# Mutating a minibinder against Cas5/CasD

## The starting design

The starting design was a 93-residue minibinder modelled with the face of a β-sheet against its target, the type I-E CRISPR-associated protein Cas5/CasD from Streptomycetaceae. No binding measurements entered this work; every structure and every effect was predicted.

Target sequence: MPGYLIHLSAPLQSAGTDADFEHRPTQLHPTRGLLTGLHASALGRPRTHLNPDLAHLTYTIRIDRPGQRLMDFHTIGGGRPRHQTVAKADGTRRAEGAGTILTERWYLADAAFTIAVTGPTPLINQLTHALDHPVYAPYLGRRSCPPDAPLRVTDITDDPVAELDHLPLHTEHPPPTVTFIHETAPTPDAAPTATLRDDPDPTQHRAFNNRDIWHTHRTIPAPTGGIGTDWIETLIAYRNRKATP

Starting binder sequence: GEFKLFPLSLGKYLKVYIYEKNPETGKLELIGHLTIDKEDPENPVKVKNFKDAKMEVEVEEEEDYVRFSVYIRGKLRAVIRVYKDGRYEAEVL

Predicted starting complex, target first:
Amino acid sequence: MPGYLIHLSAPLQSAGTDADFEHRPTQLHPTRGLLTGLHASALGRPRTHLNPDLAHLTYTIRIDRPGQRLMDFHTIGGGRPRHQTVAKADGTRRAEGAGTILTERWYLADAAFTIAVTGPTPLINQLTHALDHPVYAPYLGRRSCPPDAPLRVTDITDDPVAELDHLPLHTEHPPPTVTFIHETAPTPDAAPTATLRDDPDPTQHRAFNNRDIWHTHRTIPAPTGGIGTDWIETLIAYRNRKATP
Amino acid sequence: GEFKLFPLSLGKYLKVYIYEKNPETGKLELIGHLTIDKEDPENPVKVKNFKDAKMEVEVEEEEDYVRFSVYIRGKLRAVIRVYKDGRYEAEVL
């Protein structure tokens, strides 16, 4: 099936909701809800719009940089930080007589993901036009987390999952193995790595279905990469070589 | 500051990403992007500003190309030329 690659990179990526990023202990990555929401936003669809057509998309995630979880505390009231108390049940704390309420928020710092998006040709054509000239500007979680790199990074291709092996890695030092996250078993007998409740229900607003995911770890031969504008230069050179048979 | 432009051709669109060097860190930071319809010069340029870029674009149709003059915080900083055959040039001033 045809598709394209998109790239999510920013100094900070916000968990605008807990549903935006999967944050299990071993690996963080964008959820199906986040990726579907990015496409719906580019199409100019309000949050109340159901997206049964976008349910036909398949996402494969390459982790270019895993990032680091960063905790941010917001104060309500007196502006004092949390004290060493035992009352943690509601995510807020109150020292006796202090009157301060803290709320916890986290960000994913220095992460980069490249996503192969595949689906039916008419849908892919519609989405590439929408992503290139979006109705609503895409953002990575919260609007306070602007991107630091281009979003759509390839033309439409017949095998976008295979393209993930060749597109430059957005990292200064490509690791010996690269992690990929799949929505389809890589082999018929592969047991899923996890089951996530992050697949937007095409018929019910704010409802999510379970889906299975699989992790694979692969060595990319002679990988290219870079960080920041060095990566963008490498990406442009890659695209120019690919355009010349 | 110092600026760099990175044009990325995507179908009928030319997306031009604009970076500015942060004098305090020495790092190039994305301050916005332009979206140019290479096939329909009457389609308005879409400008997205990040940070305090305040980018504005003046469009002038010439004989062989369309010129896009990019002002950042009121000063002319870059020129983009898109030719009728789809070629493009970007220059930082």

On strand 1, binder K4 formed a salt bridge with target E233, and binder F6 lay against the helical target residues T229, I232, E233 and I236. Further along, binder L8 and S9 met target R239, and binder L10 reached target D132 and R152.

On strand 2, binder Y13 and K15 gathered around target D132, while binder Y17 and Y19 faced the target loop carrying D148 and P150. Strand 3 set binder L28, L30 and T35 against target T229, D148 and H133, respectively. On strand 4, binder K46, K48 and F50 met target loop residues between H133 and P147.

## Round 1: L8E

Variant L8E was predicted to be strongly affinity-lowering relative to the starting design. Binder L8, on strand 1, had rested against target P150 and R239. Glutamate could in principle pair with that arginine, but the variant could not be placed reliably on the target. The site probably needed nonpolar contact more than an opposite charge. Leucine stayed.

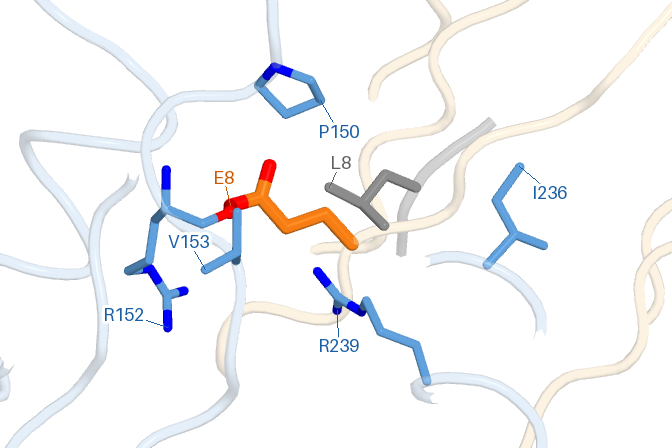
L8E is shown with the old side chain in gray, the new one in orange, and target P150, R152, V153, I236 and R239 in blue. The close-ups each come from a single predicted structure, whose polar contacts are dashed; some don't hold up in repeat predictions, and the text doesn't count them.

## Round 2: Y17S

Y17S was computed to be highly unfavorable for binding. On strand 2, binder Y17 had lain against target P150, a common pairing of an aromatic ring with proline. No dependable model of the complex emerged with serine, which was probably too short to cover the proline. The mutation was dropped.

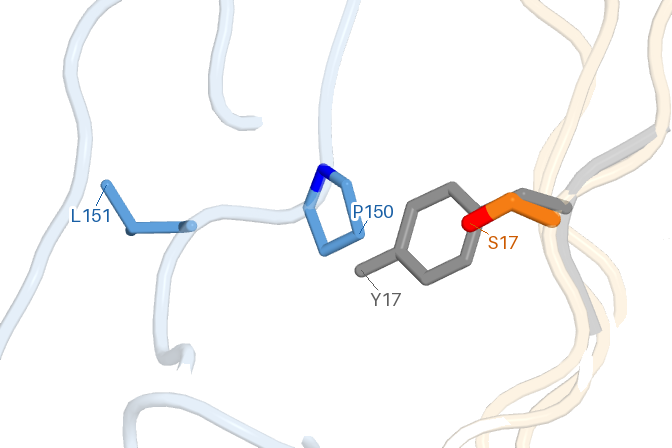
Binder mutation Y17S is shown beside target P150 and L151.

## Round 3: Y19N

Bearing Y19N, the binder was predicted to bind far less strongly. Binder Y19, on strand 2, had hydrogen-bonded to the backbone of target D148 while leaning on target T229 and I232. The variant's position on the target was uncertain. Asparagine can form hydrogen bonds, but it presumably lacked the reach and nonpolar surface to bridge loop and helix. Tyrosine was retained.

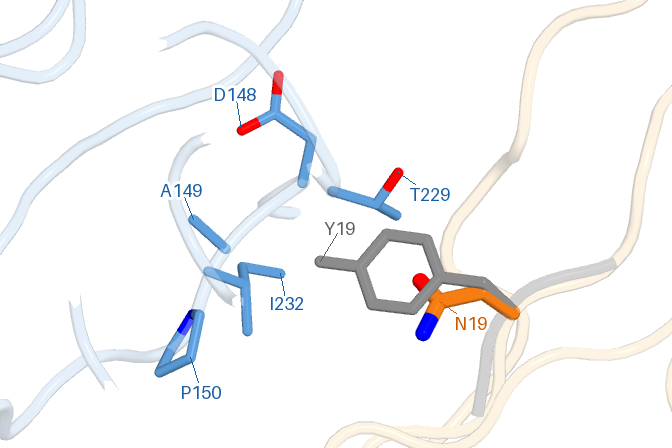
The Y19N variant is laid onto the earlier design's pose, with target D148, A149, P150, T229 and I232.

## Round 4: Y17F

With Y17F installed, the design was expected to be an inferior binder, and it was set aside. Phenylalanine preserved the ring that had met target P150, yet the complex could not be modelled with confidence. The penalty was smaller than with serine, suggesting that both ring and hydroxyl contributed. Binder Y17 had shown no hydrogen bond to the target, so the contacts left the hydroxyl's role unexplained.

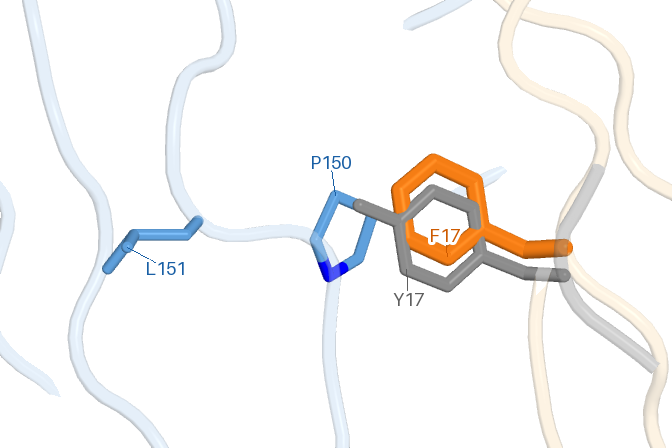
Binder mutation Y17F appears next to target P150 and L151.

## Round 5: F6V

F6V was a large predicted loss for binding. Binder F6, on strand 1, had spread across target T229, I232, E233 and I236, and the valine variant found no reliable placement. A short, branched side chain probably could not span successive helical turns as the ring had, however well valine suits a strand. Phenylalanine stayed.

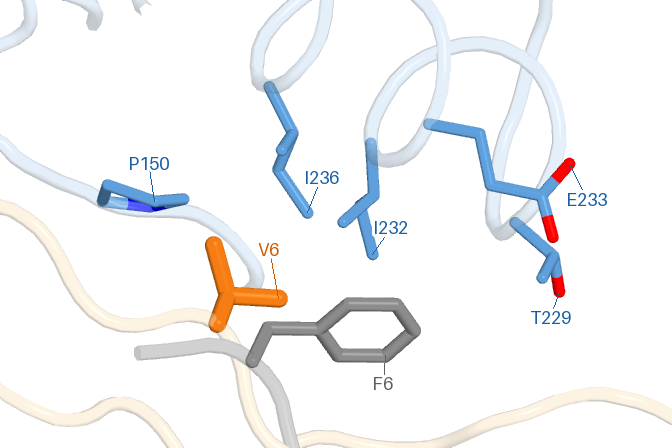
Binder mutation F6V is drawn with target P150, T229, I232, E233 and I236.

## Round 6: F6L

Against the target, the F6L variant was predicted to perform worse than the best design so far, still the starting design. No trustworthy model showed whether leucine kept the ring's contacts along the target helix from T229 to I236. The setback was milder than with valine, consistent with a longer hydrophobic side chain replacing more of the ring's surface. It was not carried forward.

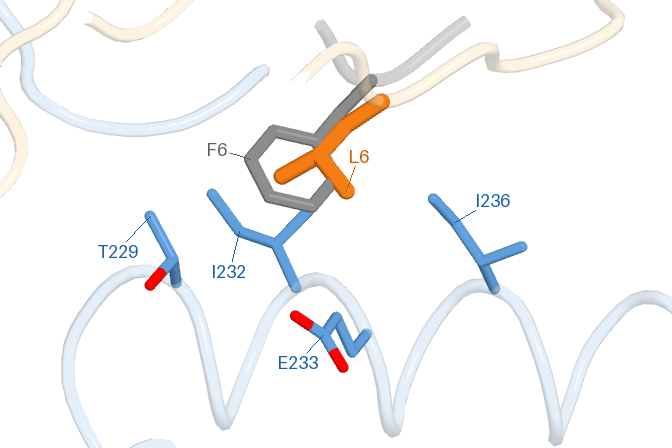
Binder mutation F6L is shown against target T229, I232, E233 and I236.

## Round 7: F6S

Variant F6S was computed to be sharply affinity-lowering and was discarded. Serine removed both the bulk and the nonpolar character that binder F6 had offered target I232 and I236, and the binding arrangement became uncertain. Together with valine and leucine, this suggested that the helical patch favored a broad hydrophobic side chain.

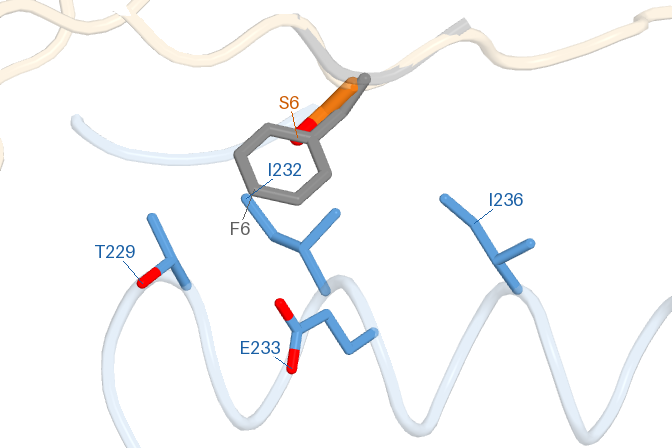
The F6S variant is superimposed on the earlier design's pose, near target T229, I232, E233 and I236.

## Round 8: Y19G

Y19G was predicted to be unfavorable for binding. Glycine made no lasting contact with the target, giving up the hydrogen bond to target D148 and the packing against target T229 and I232.

Other contacts shifted too. Binder L30 traded target D148 for T229, and binder L10 traded target D132 for T154. Binder G11 gained a backbone hydrogen bond to target D155, while binder F50 lost target P147. This rearrangement may explain why glycine cost less than asparagine, but tyrosine was still kept.

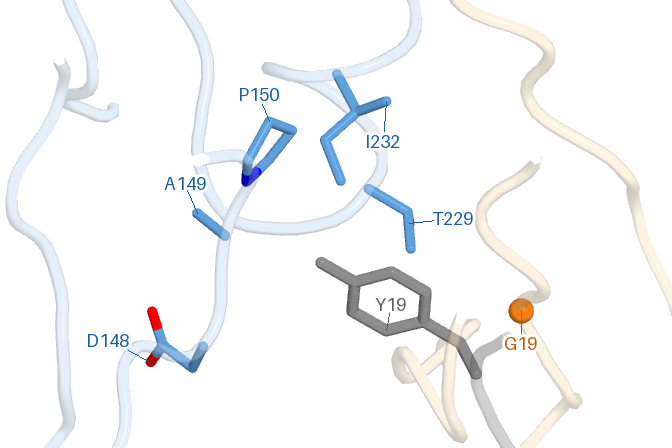
Binder mutation Y19G is shown with target D148, A149, P150, T229 and I232.

## Round 9: L30V

Bearing L30V, the binder was expected to hold the target much less strongly. Binder L30, on strand 3, had rested against target D148, whereas the variant gave no convincing complex. Valine is also hydrophobic but one carbon shorter, so reach toward this target loop may have mattered. The starting design remained the best design so far.

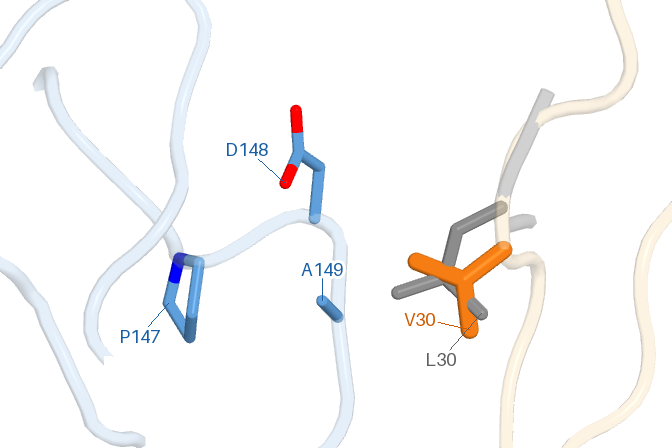
Binder mutation L30V appears beside target P147, D148 and A149.

## Round 10: Y19H

With Y19H installed, the design was predicted to be a far inferior binder, and it was dropped. Its placement was too uncertain to assign new contacts. Histidine offers a ring and hydrogen-bonding groups, but it is smaller and more polar than tyrosine. It probably could not reach the backbone of target D148 while also covering target T229 and I232.

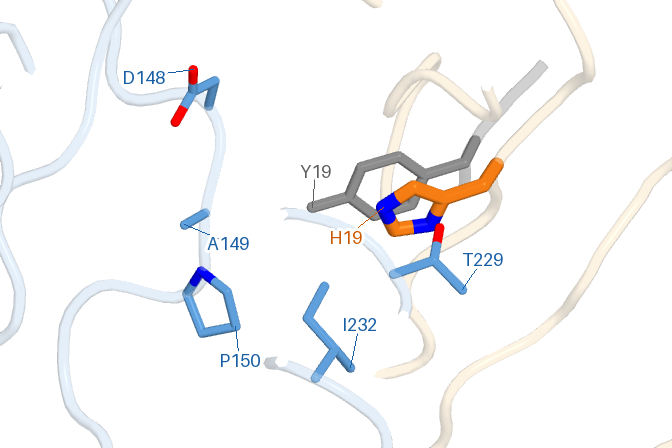
Binder mutation Y19H is drawn among target D148, A149, P150, T229 and I232.

## Round 11: L8F

L8F was a predicted gain for binding. Binder L8 had touched target P150 and R239; phenylalanine kept both and added target I232, L235 and I236. The larger ring appeared to fill the hydrophobic space between the target's loop and helix more completely, which also fitted the poor result with glutamate. The L8F variant became the best design so far and the parent of the next round.

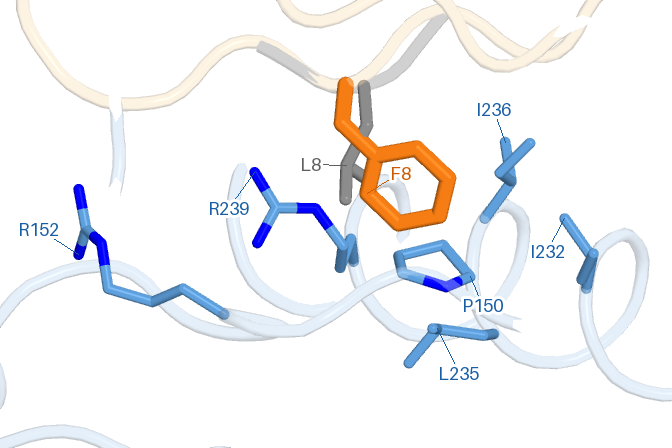
Binder mutation L8F is shown with target P150, R152, I232, L235, I236 and R239.

## Round 12: Y19N

Against the target, the Y19N variant was computed to perform far worse than the best design so far, which now carried L8F. Once again, no reliable arrangement replaced the tyrosine's contacts with target D148, T229 and I232. The extra packing from binder F8 evidently did not make binder Y19 dispensable, and the mutation was discarded.

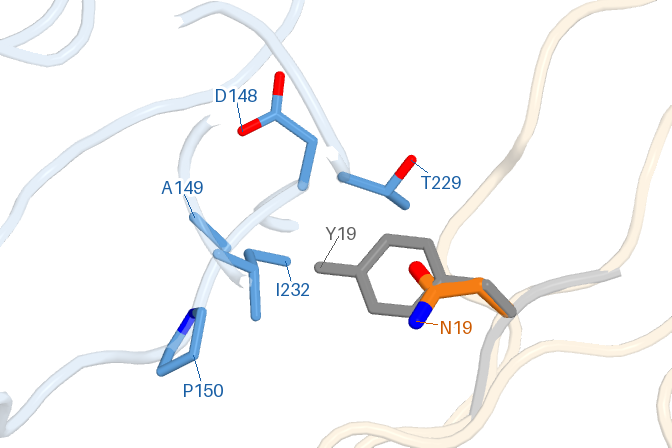
The Y19N variant is overlaid on the earlier design's pose, beside target D148, A149, P150, T229 and I232.

## Round 13: Y19M

Variant Y19M was predicted to be strongly affinity-lowering and was not kept. Methionine might have supplied nonpolar contact with target T229 and I232, but it is flexible and cannot donate the tyrosine's hydrogen bond to target D148. The modelled complex was unreliable, so it could only be inferred that hydrophobic character alone was insufficient here.

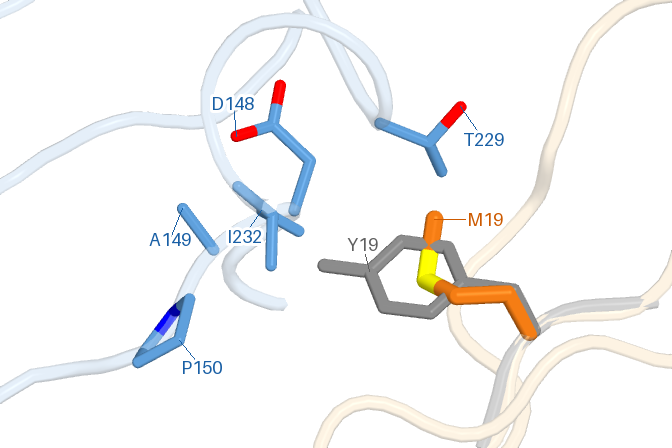
The Y19M variant is laid onto the earlier design's pose, with target D148, A149, P150, T229 and I232.

## Round 14: Y19F

Y19F was computed to be highly unfavorable for binding. The ring still lay against target T229 and I232, but the hydrogen bond to the backbone of target D148 was gone. On strand 4, binder F50 also lost target Y139, P146 and P147.

Because only the hydroxyl had been removed, this suggested that its hydrogen bond helped seat the sheet along the target loop. That bond could not explain the size of every penalty, however, since glycine also lacked it and had cost less in the starting design. Tyrosine stayed.

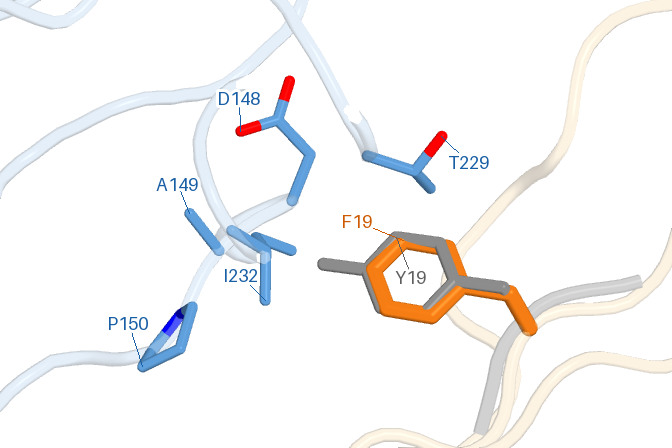
Binder mutation Y19F appears with target D148, A149, P150, T229 and I232.

## Round 15: L10Y

Bearing L10Y, the binder was predicted to bind far less strongly. On strand 1, tyrosine kept the leucine's contacts with target D132 and R152, reached target R239, and hydrogen-bonded to the backbone of target R152. Meanwhile, binder Y13 lost its contact with target D132.

These changes did not readily explain so large a decline. The bigger ring may have crowded its neighbors, but in any case added contacts did not guarantee a better prediction. Leucine was retained.

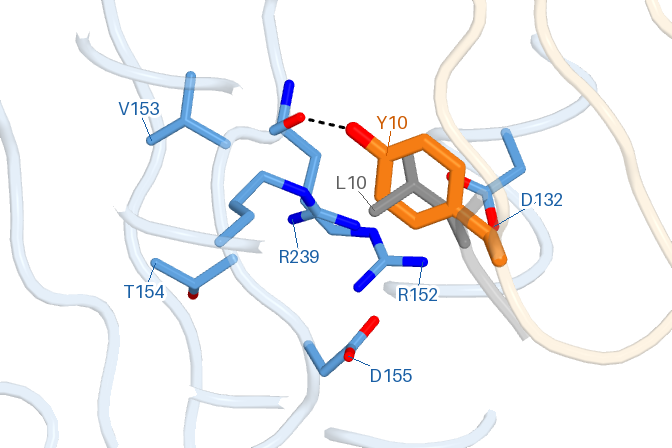
Binder mutation L10Y is shown with target D132, R152, V153, T154, D155 and R239.

## Round 16: F8S

With F8S installed, the design was expected to be a much poorer binder. Binder F8 had nestled among target P150, I232, L235, I236 and R239, and with serine no credible placement emerged. A small polar side chain presumably left that space unfilled. This agreed with the apparent preference for nonpolar bulk seen with glutamate, leucine and phenylalanine, and F8 stayed in the binder.

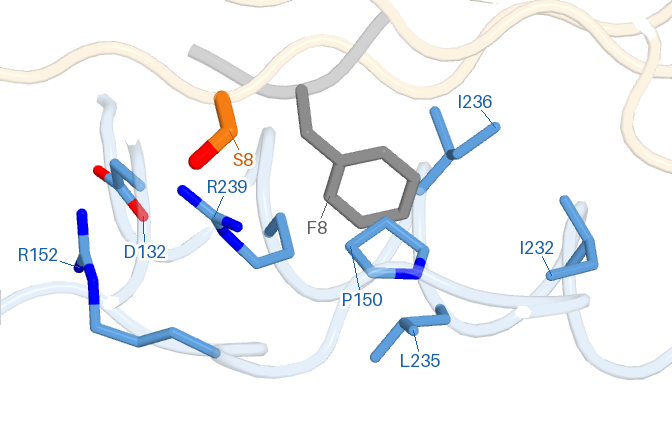
Binder mutation F8S is drawn with target D132, P150, R152, I232, L235, I236 and R239.

## Round 17: K48I

K48I was a computed gain for binding. On strand 4, binder K48 had touched target A137; isoleucine kept that contact and added target P134. A branched hydrocarbon plausibly suited this proline and alanine surface better than a charged, flexible lysine, and isoleucine also favors strands.

Elsewhere, binder G11 gained a backbone hydrogen bond to target D155 and binder F50 reached target P138, while binder F8 lost target I232. The benefit may therefore have extended beyond the mutated site. L8F/K48I became the best design so far.

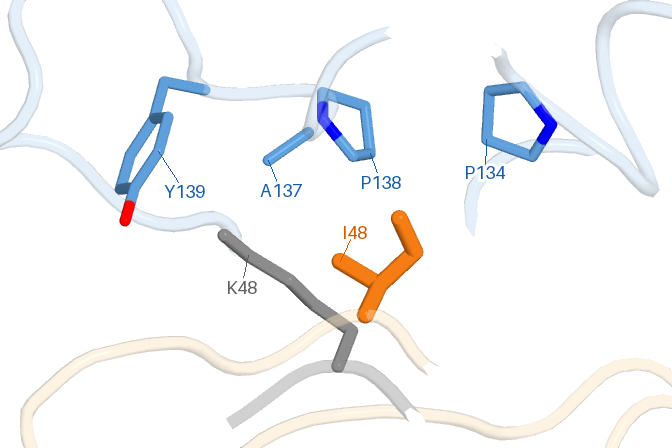
Binder mutation K48I appears beside target P134, A137, P138 and Y139.

## Round 18: S9P

Against the target, the S9P variant was predicted to perform better than the best design so far. Binder S9, on strand 1, had made a backbone hydrogen bond to target R239, and proline preserved it, presumably through its carbonyl. The unchanged contact did not explain the improvement. Proline restricts backbone motion and may have held the segment between binder F8 and L10 in a suitable shape. The mutation was kept.

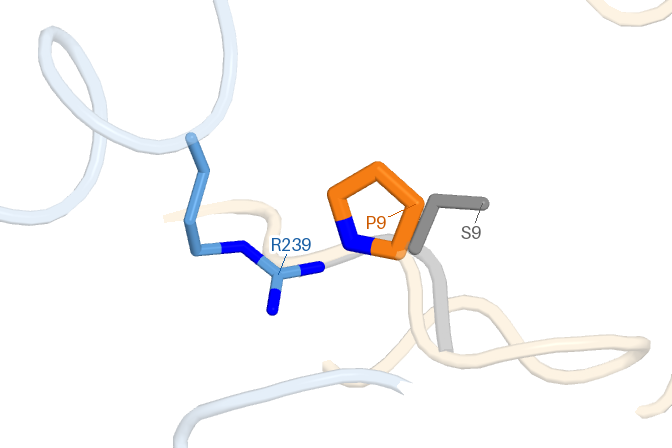
Binder mutation S9P is shown next to target R239.

## The final design: L8F/S9P/K48I

The best design overall carried L8F/S9P/K48I. It was predicted to be far better than the starting design, and its interface was modelled with confidence.

Final binder sequence: GEFKLFPFPLGKYLKVYIYEKNPETGKLELIGHLTIDKEDPENPVKVINFKDAKMEVEVEEEEDYVRFSVYIRGKLRAVIRVYKDGRYEAEVL

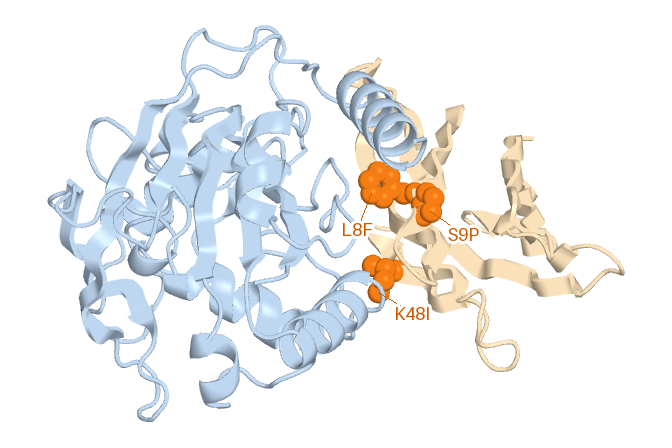
The whole final complex is shown with the target in pale blue, the binder in pale orange, and the side chains changed by L8F/S9P/K48I as orange spheres.

## What this target wants from a binder

The predictions favored large hydrophobic side chains where strand 1 met the target's helical patch. In the final model, binder F6 covered target T229, I232 and I236, and binder F8 met target V153, L235, I236 and R239. Phenylalanine outperformed leucine at both positions.

Along the target loop from P147 to P150, they favored binder Y17, Y19 and L30. Binder Y19 joined helix packing to a hydrogen bond with the backbone of target D148, and no replacement tried matched it. The models also preferred proline at binder position 9, leucine over tyrosine at position 10, and nonpolar isoleucine over lysine at position 48, facing target P134 and A137.

Other modelled contacts included the salt bridge from binder K4 to target E233, binder Y13, K15, T35 and K46 around target D132 to P134, and binder F50 against the target loop. These positions were never mutated, so their preferences remained untested.

The predictions argued against shrinking binder positions 6, 8 or 30, putting an acidic or small polar residue at position 8, or enlarging position 10 to tyrosine. At binder positions 17 and 19, they favored keeping the whole tyrosine, since even removing the hydroxyl weakened predicted binding.